The target was a DUF721 domain-containing protein from the Parcubacteria group, possibly a single domain of it: MAMKSLGEILKKQMKQQAPGWKHVEASLVVEKTNDVLLEFFGVESKRFAQAVYFKERTISITCLSSVMAQEIKLNEKKIITAINNKLGGQTVEKVRYLA

The starting design was a 77-residue helical minibinder: DEALERAFREVAPGLSPKKRREALMSYRLYVKVLRRLQAKLAAADPGDEERVAQLEFDIDLVRDAIRAMIKYYAQHQ

Co-folded model of the target and the binder:
């Protein structure tokens, strides 16, 4: 990966001037995670799993079905990779599962 | 881009003076990044498909970031 990600470019420039970047980044990560969940599991996934919160390289996903939680866990590495591909860098490291 | 500017203009008047200043600084920065990427795309060799695709990806992501910034300030007046 020779090119800098959007997150890296924005972080460098935002370090100087932009209060609130962490909230923007968190919103982007949550949105892209929900997009990935939809892509992996279809529209029905919205009923049973939703990304809700990003902090400290960890995306928190609310799971209302144990089956859905197991499916996400089985595919965790692929899901993290897909999220990071949409973000253009290695932003997400871990998934936290919430009841 | 016109939809994003319109959205920002709808949010900005409802902010406190301090929040409006912060939002304007952030908006200007994000737009500056967007314009830089658009200029790079305009200057890119159309035959360099990988570079064109990467620039288009980056532009779309910056637009998403602008939308997220506008939404954040709409919720935190």
């Amino acid at each position: 990966m020779a090119m800098k990600s959007l997150g890296e470019i924005l972080k460098k420039q935002m370090k100087q001037q932009a209060p609130g970047w962490k909230h923007v980044e968190a919103s982007l990560v949550v949105e892209k995670t929900n997009d990935v969940l939809l892509e992996f599991f279809g529209v029905e996934s919205k009923r049973f799993a939703q990304a809700v919160y990003f902090k400290e390289r960890t995306i928190s996903i609310t799971c209302l079905s144990s089956v859905m939680a197991q499916e996400i866990k089985l595919n965790e590495k692929k899901i993290i990779t897909a999220i990071n591909n949409k973000l253009g860098g290695q932003t997400v490291e871990k998934v936290r599962y919430l009841a | 881009d016109e939809a994003l500017e319109r959205a920002f203009r709808e949010v900005a008047p409802g902010l406190s003076p301090k929040k409006r200043r912060e939002a304007l600084m952030s908006y200007r920065l994000y737009v500056k990044v967007l314009r830089r990427l658009q200029a790079k795309l305009a200057a890119a060799d159309p035959g360099d498909e990988e570079r064109v695709a990467q620039l288009e990806f980056d532009i779309d992501l910056v637009r998403d970031a602008i939308r997220a910034m506008i939404k954040y300030y709409a919720q935190h007046q």

The site was largely helical. It offered nonpolar side chains, including Leu6, Leu10, Met14, Trp21 and Val24, polar ones such as Ser27, Glu31 and Lys32, and loop residues at Pro19 and Gly88. The binder faced it with its second and third helices. Nothing was tested at the bench: all structures and binding outcomes were computed. Each round made one or more replacements in the binder and compared the result with the working design, the best sequence up to then.

## Round 1: E22D+A68H

The binder's Glu22 rested on the target's Pro19, while Ala68, in the third helix, only grazed the target's Val24 and Ser27. The variant outperformed the starting design by a wide margin in silico and became the working design.

Asp22 stayed on Pro19. His68 hydrogen-bonded to Ser27 and Glu31 and packed against both and Leu28, although the binder's Leu29 lost Met14 and its Tyr30 lost Val24. A larger, polar side chain filling unused space probably helped, but the replacements were not tested separately.

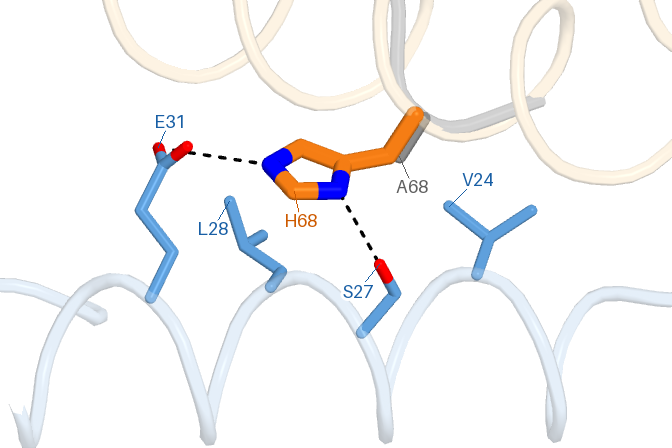
A68H beside the target's Val24, Ser27, Leu28 and Glu31, with the old side chain gray, the new one orange and target residues blue. Throughout, dashed lines are the polar contacts of just the one model drawn; the description keeps to bonds found in a majority of the models.

## Round 2: Y30V

Tyr30, in the binder's second helix, lay against the target's Met14, Ala18 and Trp21. Valine was predicted to impair binding and was dropped.

Val30 reached only Met14. The binder gained contacts from Leu29 to Met14 and from Leu37 and Asp58 to Leu6, but these apparently could not make up for the aromatic ring.

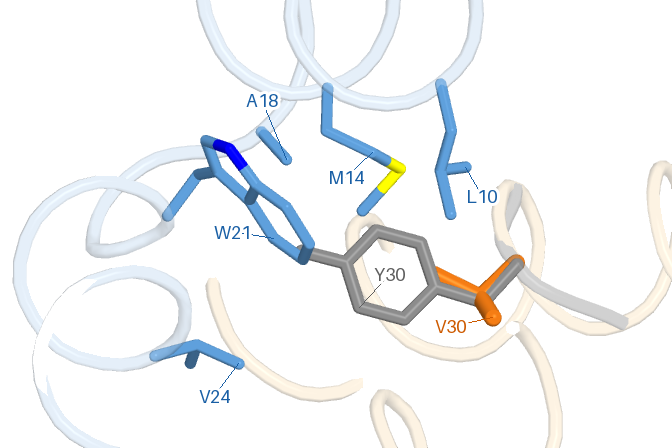
Y30V with the target's Met14, Ala18 and Trp21.

## Round 3: M25Q+H68L

The binder's Met25 packed on the target's Pro19, and His68 bonded to Ser27 and Glu31 while touching Leu28. Predicted binding was essentially unchanged, so the working design stood.

Gln25 kept Pro19, packed on Gln17 and hydrogen-bonded to its backbone. Leu68 touched Ser27 and Leu28 without hydrogen bonds, and the binder's Tyr30 regained Val24. Either the histidine's bonds were dispensable or the gains offset their loss.

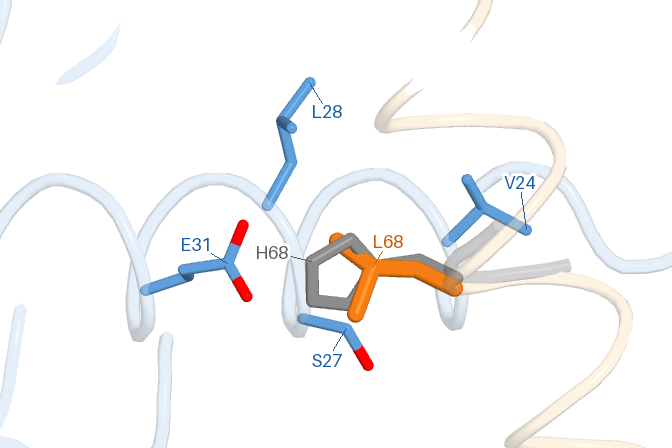
H68L among the target's Val24, Ser27, Leu28 and Glu31.

## Round 4: L61E+H68Y

Leu61, in the binder's third helix, touched the target's Leu87, and His68 engaged Ser27, Leu28 and Glu31. This pair underperformed badly in silico and was discarded.

No reliable binding pose emerged. A charge in a nonpolar contact could have been costly, as could a bulkier ring at position 68, but the blame could not be divided.

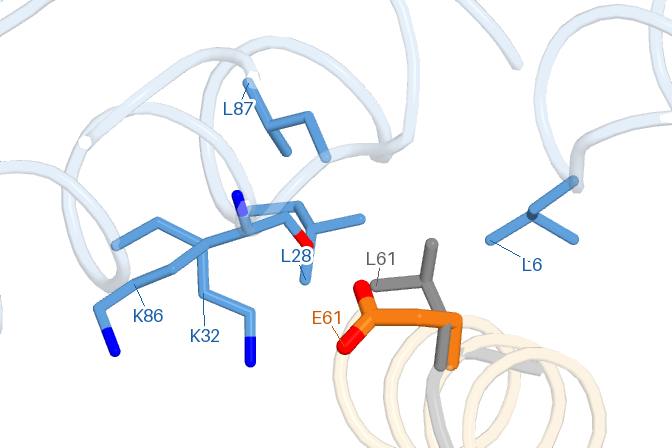
L61E, overlaid on the working design's pose, near the target's Leu6, Leu28, Lys32 and Leu87.

## Round 5: F57E

The ring of the binder's Phe57 lay on the target's Lys86 and Gly88. Glutamate was predicted to impair binding severely and was not kept.

The binder adopted a different pose, in which Glu57 packed on Arg96 and formed a salt bridge with it. Glycine leaves the backbone exposed for a flat ring to cover, and losing that fit probably unsettled the original arrangement.

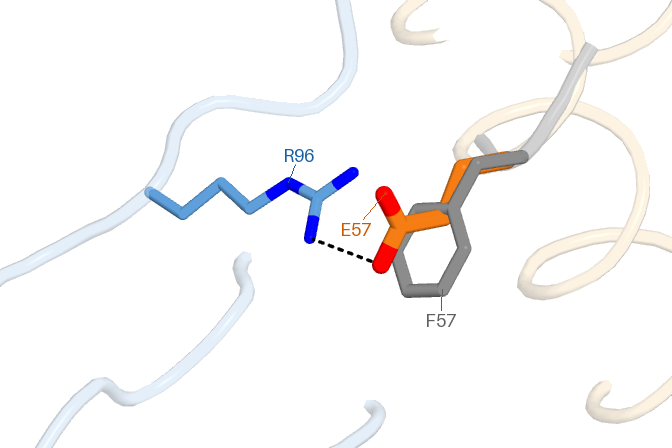
F57E and the target's Arg96, with the earlier binder overlaid on the variant's pose.

## Round 6: Y30K+L37T

In the binder's second helix, Tyr30 covered the target's Met14, Ala18 and Trp21, whereas Leu37 had no persistent partner. The variant fell far below the working design in silico and was set aside.

Its placement on the target was uncertain. Lysine plausibly brought an unwelcome charge to a nonpolar patch, and threonine, which suits helices less than leucine does, may have contributed.

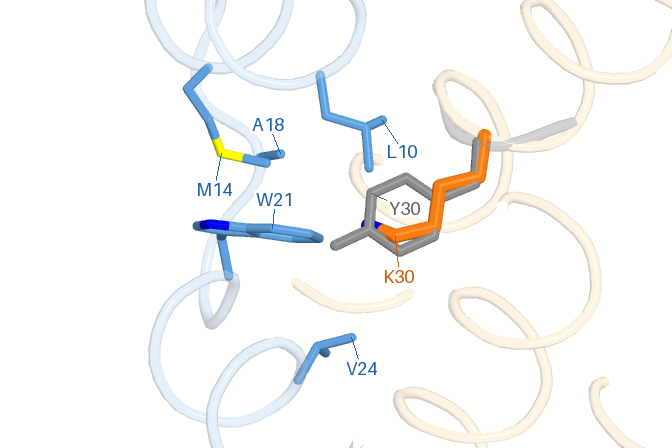
Y30K, overlaid on the working design's pose, with the target's Met14, Ala18 and Trp21.

## Round 7: A65I

Ala65, in the binder's third helix, just brushed the target's Val24. Isoleucine was predicted to improve binding and entered the working design.

Ile65 packed against Met14 and Trp21. Elsewhere in the binder, Leu29 regained Met14 and Leu37 reached Leu6, while Leu61 left Leu87. The larger hydrocarbon side chain most likely filled a hydrophobic gap that alanine had left open.

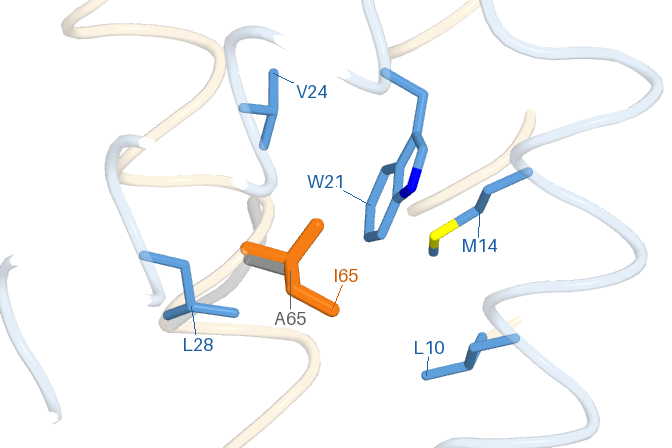
A65I with the target's Met14, Trp21 and Val24.

## Round 8: F57W+I65R

The binder's Phe57 sat on the target's Lys86 and Gly88, and Ile65 on Met14 and Trp21. Together the replacements were predicted to impair binding greatly, and neither was retained.

No dependable pose was found. Arginine probably forced a long, charged side chain into the hydrophobic gap, while tryptophan may have been too large for its place. Either could have sufficed.

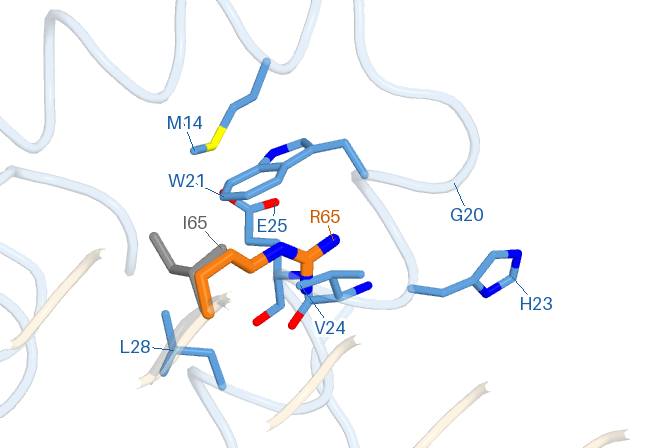
I65R, overlaid on the working design's pose, near the target's Met14, Trp21 and Val24.

## Round 9: F57M+R67Y

Phe57 again supplied the binder's contact with Lys86 and Gly88, and its Arg67 formed a salt bridge with the target's Glu31. The variant underperformed in silico and was rejected.

Met57 merely skimmed Asn85, and Tyr67 hardly reached Glu31. Ring packing and a charge pair had disappeared together, so both losses may have mattered.

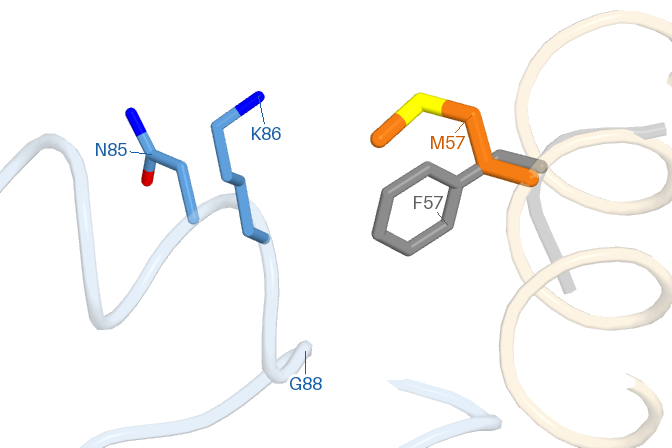
F57M beside the target's Asn85, Lys86 and Gly88.

## Round 10: L29V

Leu29, in the binder's second helix, touched the target's Met14, Gln17 and Ala18. Valine made no appreciable difference in silico, and leucine stayed.

Val29 kept the same partners, suggesting that a shorter nonpolar side chain was enough here.

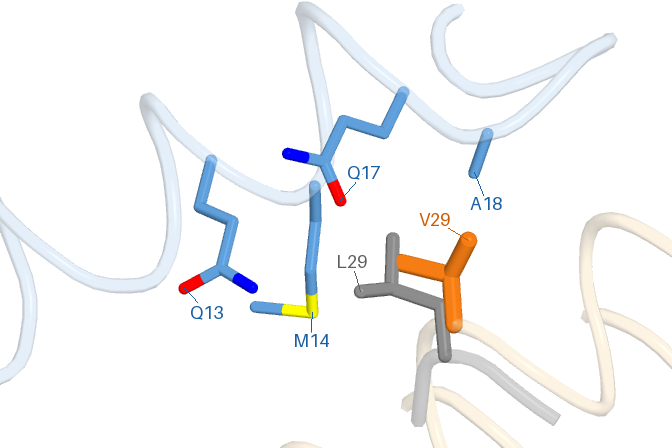
L29V with the target's Met14, Gln17 and Ala18.

## Round 11: H68Y+Y72W

The binder's His68 engaged the target's Ser27, Leu28 and Glu31, and Tyr72, a helical turn away, packed on His23. Enlarging both rings was predicted to impair binding sharply, so the working design was unchanged.

Tyr68 retained the packing without the hydrogen bonds, and Trp72 remained on His23. The binder's Leu61 gained Leu28, but Arg67 lost its salt bridge to Glu31 and Asp64 moved away from that like charge. Because Leu68 had been tolerated without hydrogen bonds in round 3, excess bulk seemed the likelier explanation.

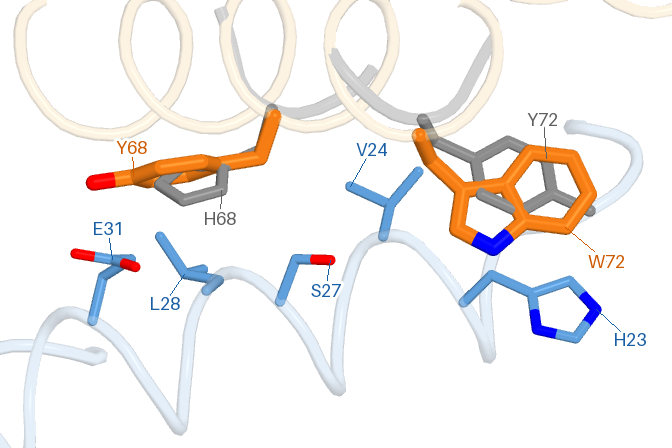
H68Y+Y72W along the target's His23, Ser27, Leu28 and Glu31.

## Round 12: M69I

Met69, in the binder's third helix, rested on the target's Val24. Isoleucine underperformed it in silico and was not adopted.

Ile69 still touched Val24, but the binder's Leu29 and Tyr30 both lost Ala18, and Leu37 lost Leu6. Branching close to the backbone may have nudged the helices in a way that flexible methionine did not.

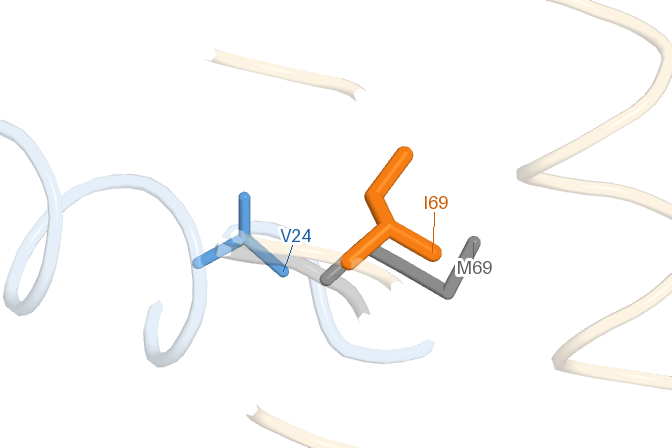
M69I next to the target's Val24.

## Round 13: D64S+I65A

The binder's Asp64 formed a salt bridge with the target's Lys32 while lying near the similarly charged Glu31, and Ile65 packed on Met14 and Trp21. Shortening both was predicted to impair binding, and both were left as they had been.

Ser64 only grazed Leu28 and Lys32, and Ala65 scarcely met Trp21 and Val24, though the binder's Leu61 returned to Leu87. Undoing round 7 could account for the decline, leaving the value of Asp64 unresolved.

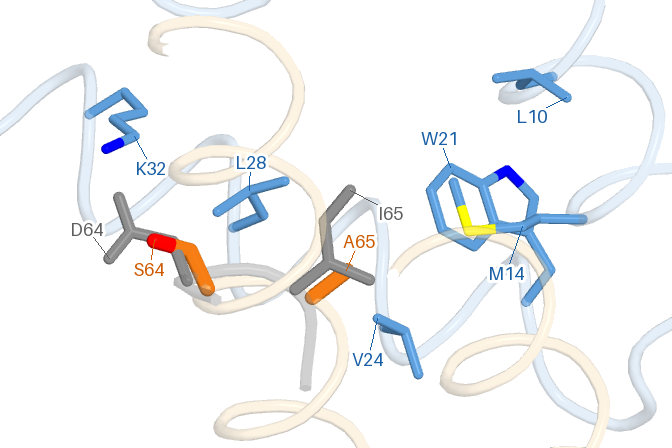
D64S+I65A with the target's Met14, Trp21, Val24, Leu28 and Lys32.

## Round 14: Y30F+Y73F

The binder's Tyr30 now packed on the target's Met14 and Ala18, while Tyr73 lightly touched Pro19. Without their hydroxyl groups, the design underperformed in silico and went no further.

Phe30 kept only Met14, and Phe73 had no lasting contact. The binder's Tyr72 gained Gly20 and Val24, but Asp22 and Met25 left Pro19, and Ser26 lost its hydrogen bond to that residue's backbone. Release of this loop probably mattered, whichever replacement caused it.

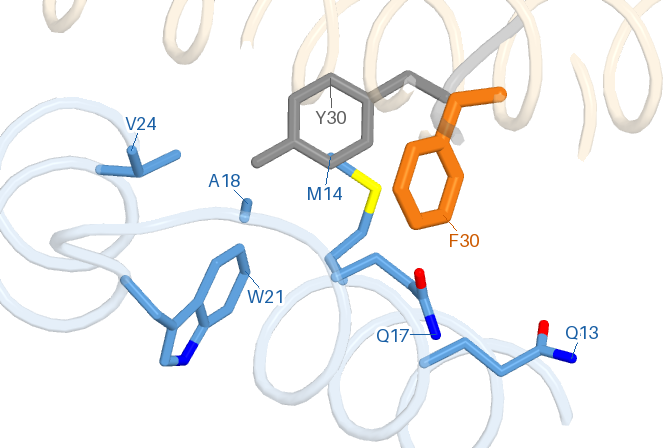
Y30F near the target's Met14, Ala18 and Trp21.

## Round 15: D22E+F57Y

The binder's Asp22 touched the target's Pro19, and Phe57 lay on Lys86 and Gly88. Though chemically conservative, the pair was predicted to impair binding heavily and was abandoned.

Glu22 stayed on Pro19. Tyr57 hydrogen-bonded to the backbone of Asn85, Lys86 and Leu87 and kept Lys86, but no longer covered Gly88. Polar bonds may have been a poor exchange for that packing. However, D22E also reversed part of round 1, and the contacts did not explain the size of the drop.

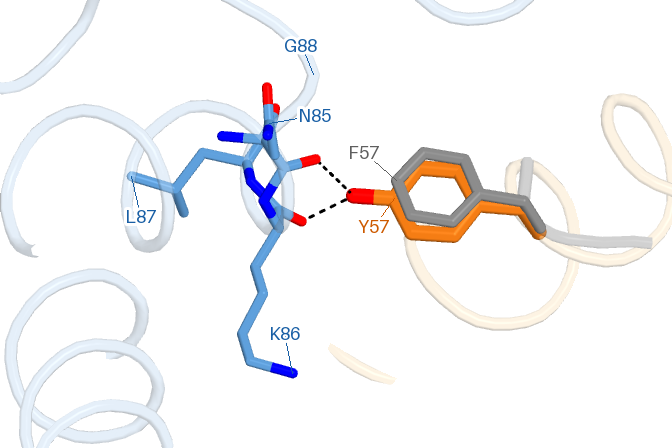
F57Y with the target's Asn85, Lys86, Leu87 and Gly88.

## Round 16: M25Q+K40E

In the binder's second helix, Met25 packed on the target's Pro19, and Lys40 had no regular contact. This variant outperformed the working design in silico and took its place.

Gln25 kept Pro19, Glu40 packed against Leu6, and the binder's Leu29 gained Gln13. Glutamate may also have suited the lysine-rich start of the target, although no salt bridge appeared. Neither replacement was tested alone, so the credit belonged to the pair.

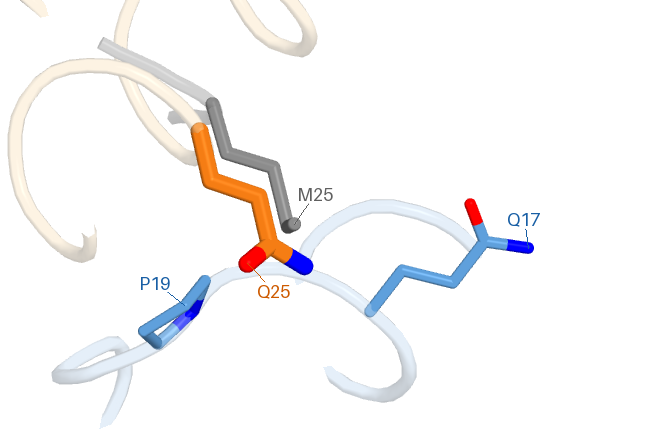
M25Q beside the target's Gln17 and Pro19.

## Round 17: L29V+H76Q

The binder's Leu29 touched the target's Gln13, Gln17 and Ala18, while His76, in the terminal loop, had no steady partner. The variant performed about equally in silico and was not carried forward.

Val29 exchanged Gln13 for Met14 and kept the others, and Gln76 remained uninvolved. As in round 10, position 29 appeared to tolerate a smaller side chain.

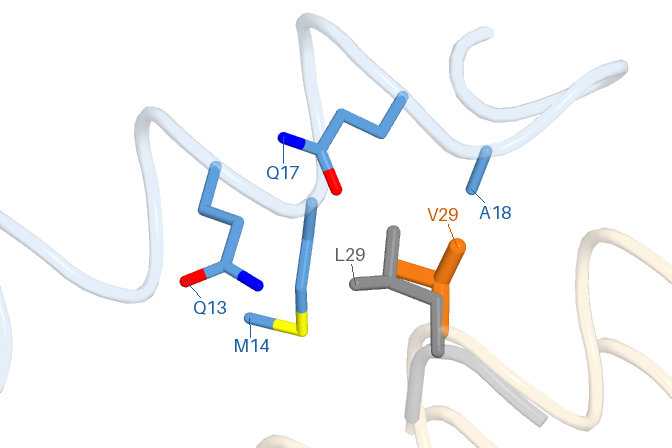
L29V among the target's Gln13, Met14, Gln17 and Ala18.

## Round 18: Y73W

Tyr73, in the binder's third helix, made only glancing contact with the target's Pro19. Tryptophan underperformed by a large margin in silico, and tyrosine was retained.

The pose shifted, leaving Trp73 without a stable contact. The binder's Tyr72 gained Gly20 and Val24, while Asp22, Gln25 and Ser26 all lost Pro19. The same pattern had accompanied Phe73 in round 14, suggesting that tyrosine, perhaps through its hydroxyl, helped position the binder around this loop.

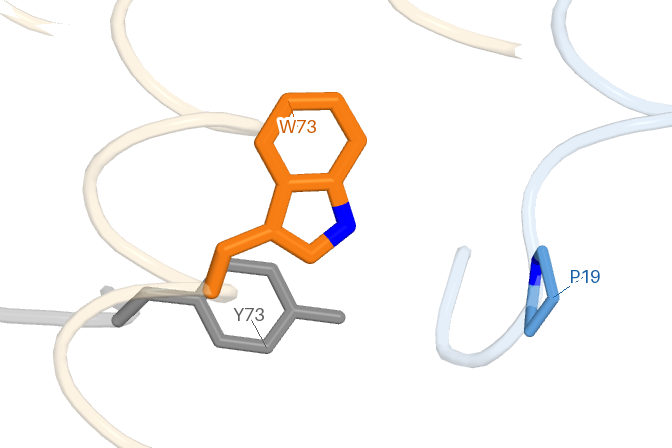
Y73W near the target's Pro19.

## What the target wanted

The best design came from round 16 and carried E22D+M25Q+K40E+A65I+A68H. It far outperformed the starting design in silico, with a confidently modelled interface.

Its sequence was: DEALERAFREVAPGLSPKKRRDALQSYRLYVKVLRRLQAELAAADPGDEERVAQLEFDIDLVRDIIRHMIKYYAQHQ

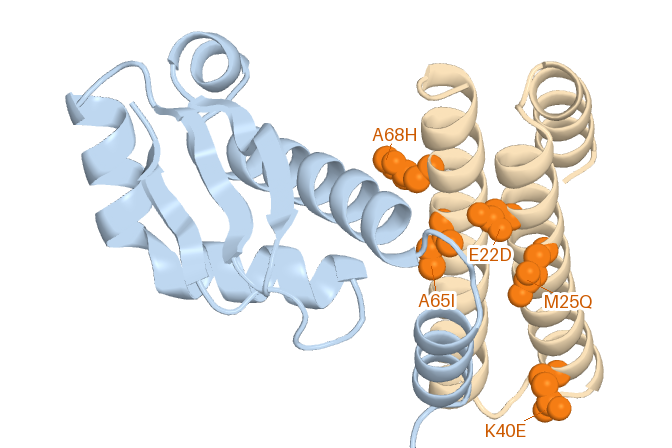
The final complex, with the target pale blue, the binder pale orange and side chains that differed from the start shown as orange spheres.

The predictions favored a hydrophobic center, with the binder's Tyr30 and Ile65 against the target's Met14 and Trp21, and flexible Met69 on Val24. Binder position 29 accepted leucine or valine, while Val33, Arg36, Leu37 and Glu40 extended the packing over the target's Leu6 and Leu10.

Around that center, they favored phenylalanine at binder position 57, over the target's Lys86 and Gly88, and a medium-sized residue at 68, where histidine could bond to Ser27 and Glu31. The binder's Asp64 and Arg67 paired with Lys32 and Glu31, though their separate worth was untested. Its Asp22, Gln25 and Ser26 held the target's Pro19, apparently supported by Tyr73.

The predictions disfavored shrinking binder residues 30 or 65, branching at 69 and replacing Phe57 or Tyr73. Variants with a charge at 30, 61 or 65, or with larger rings at 68 and 72, also fared poorly, although those replacements were only tried in pairs.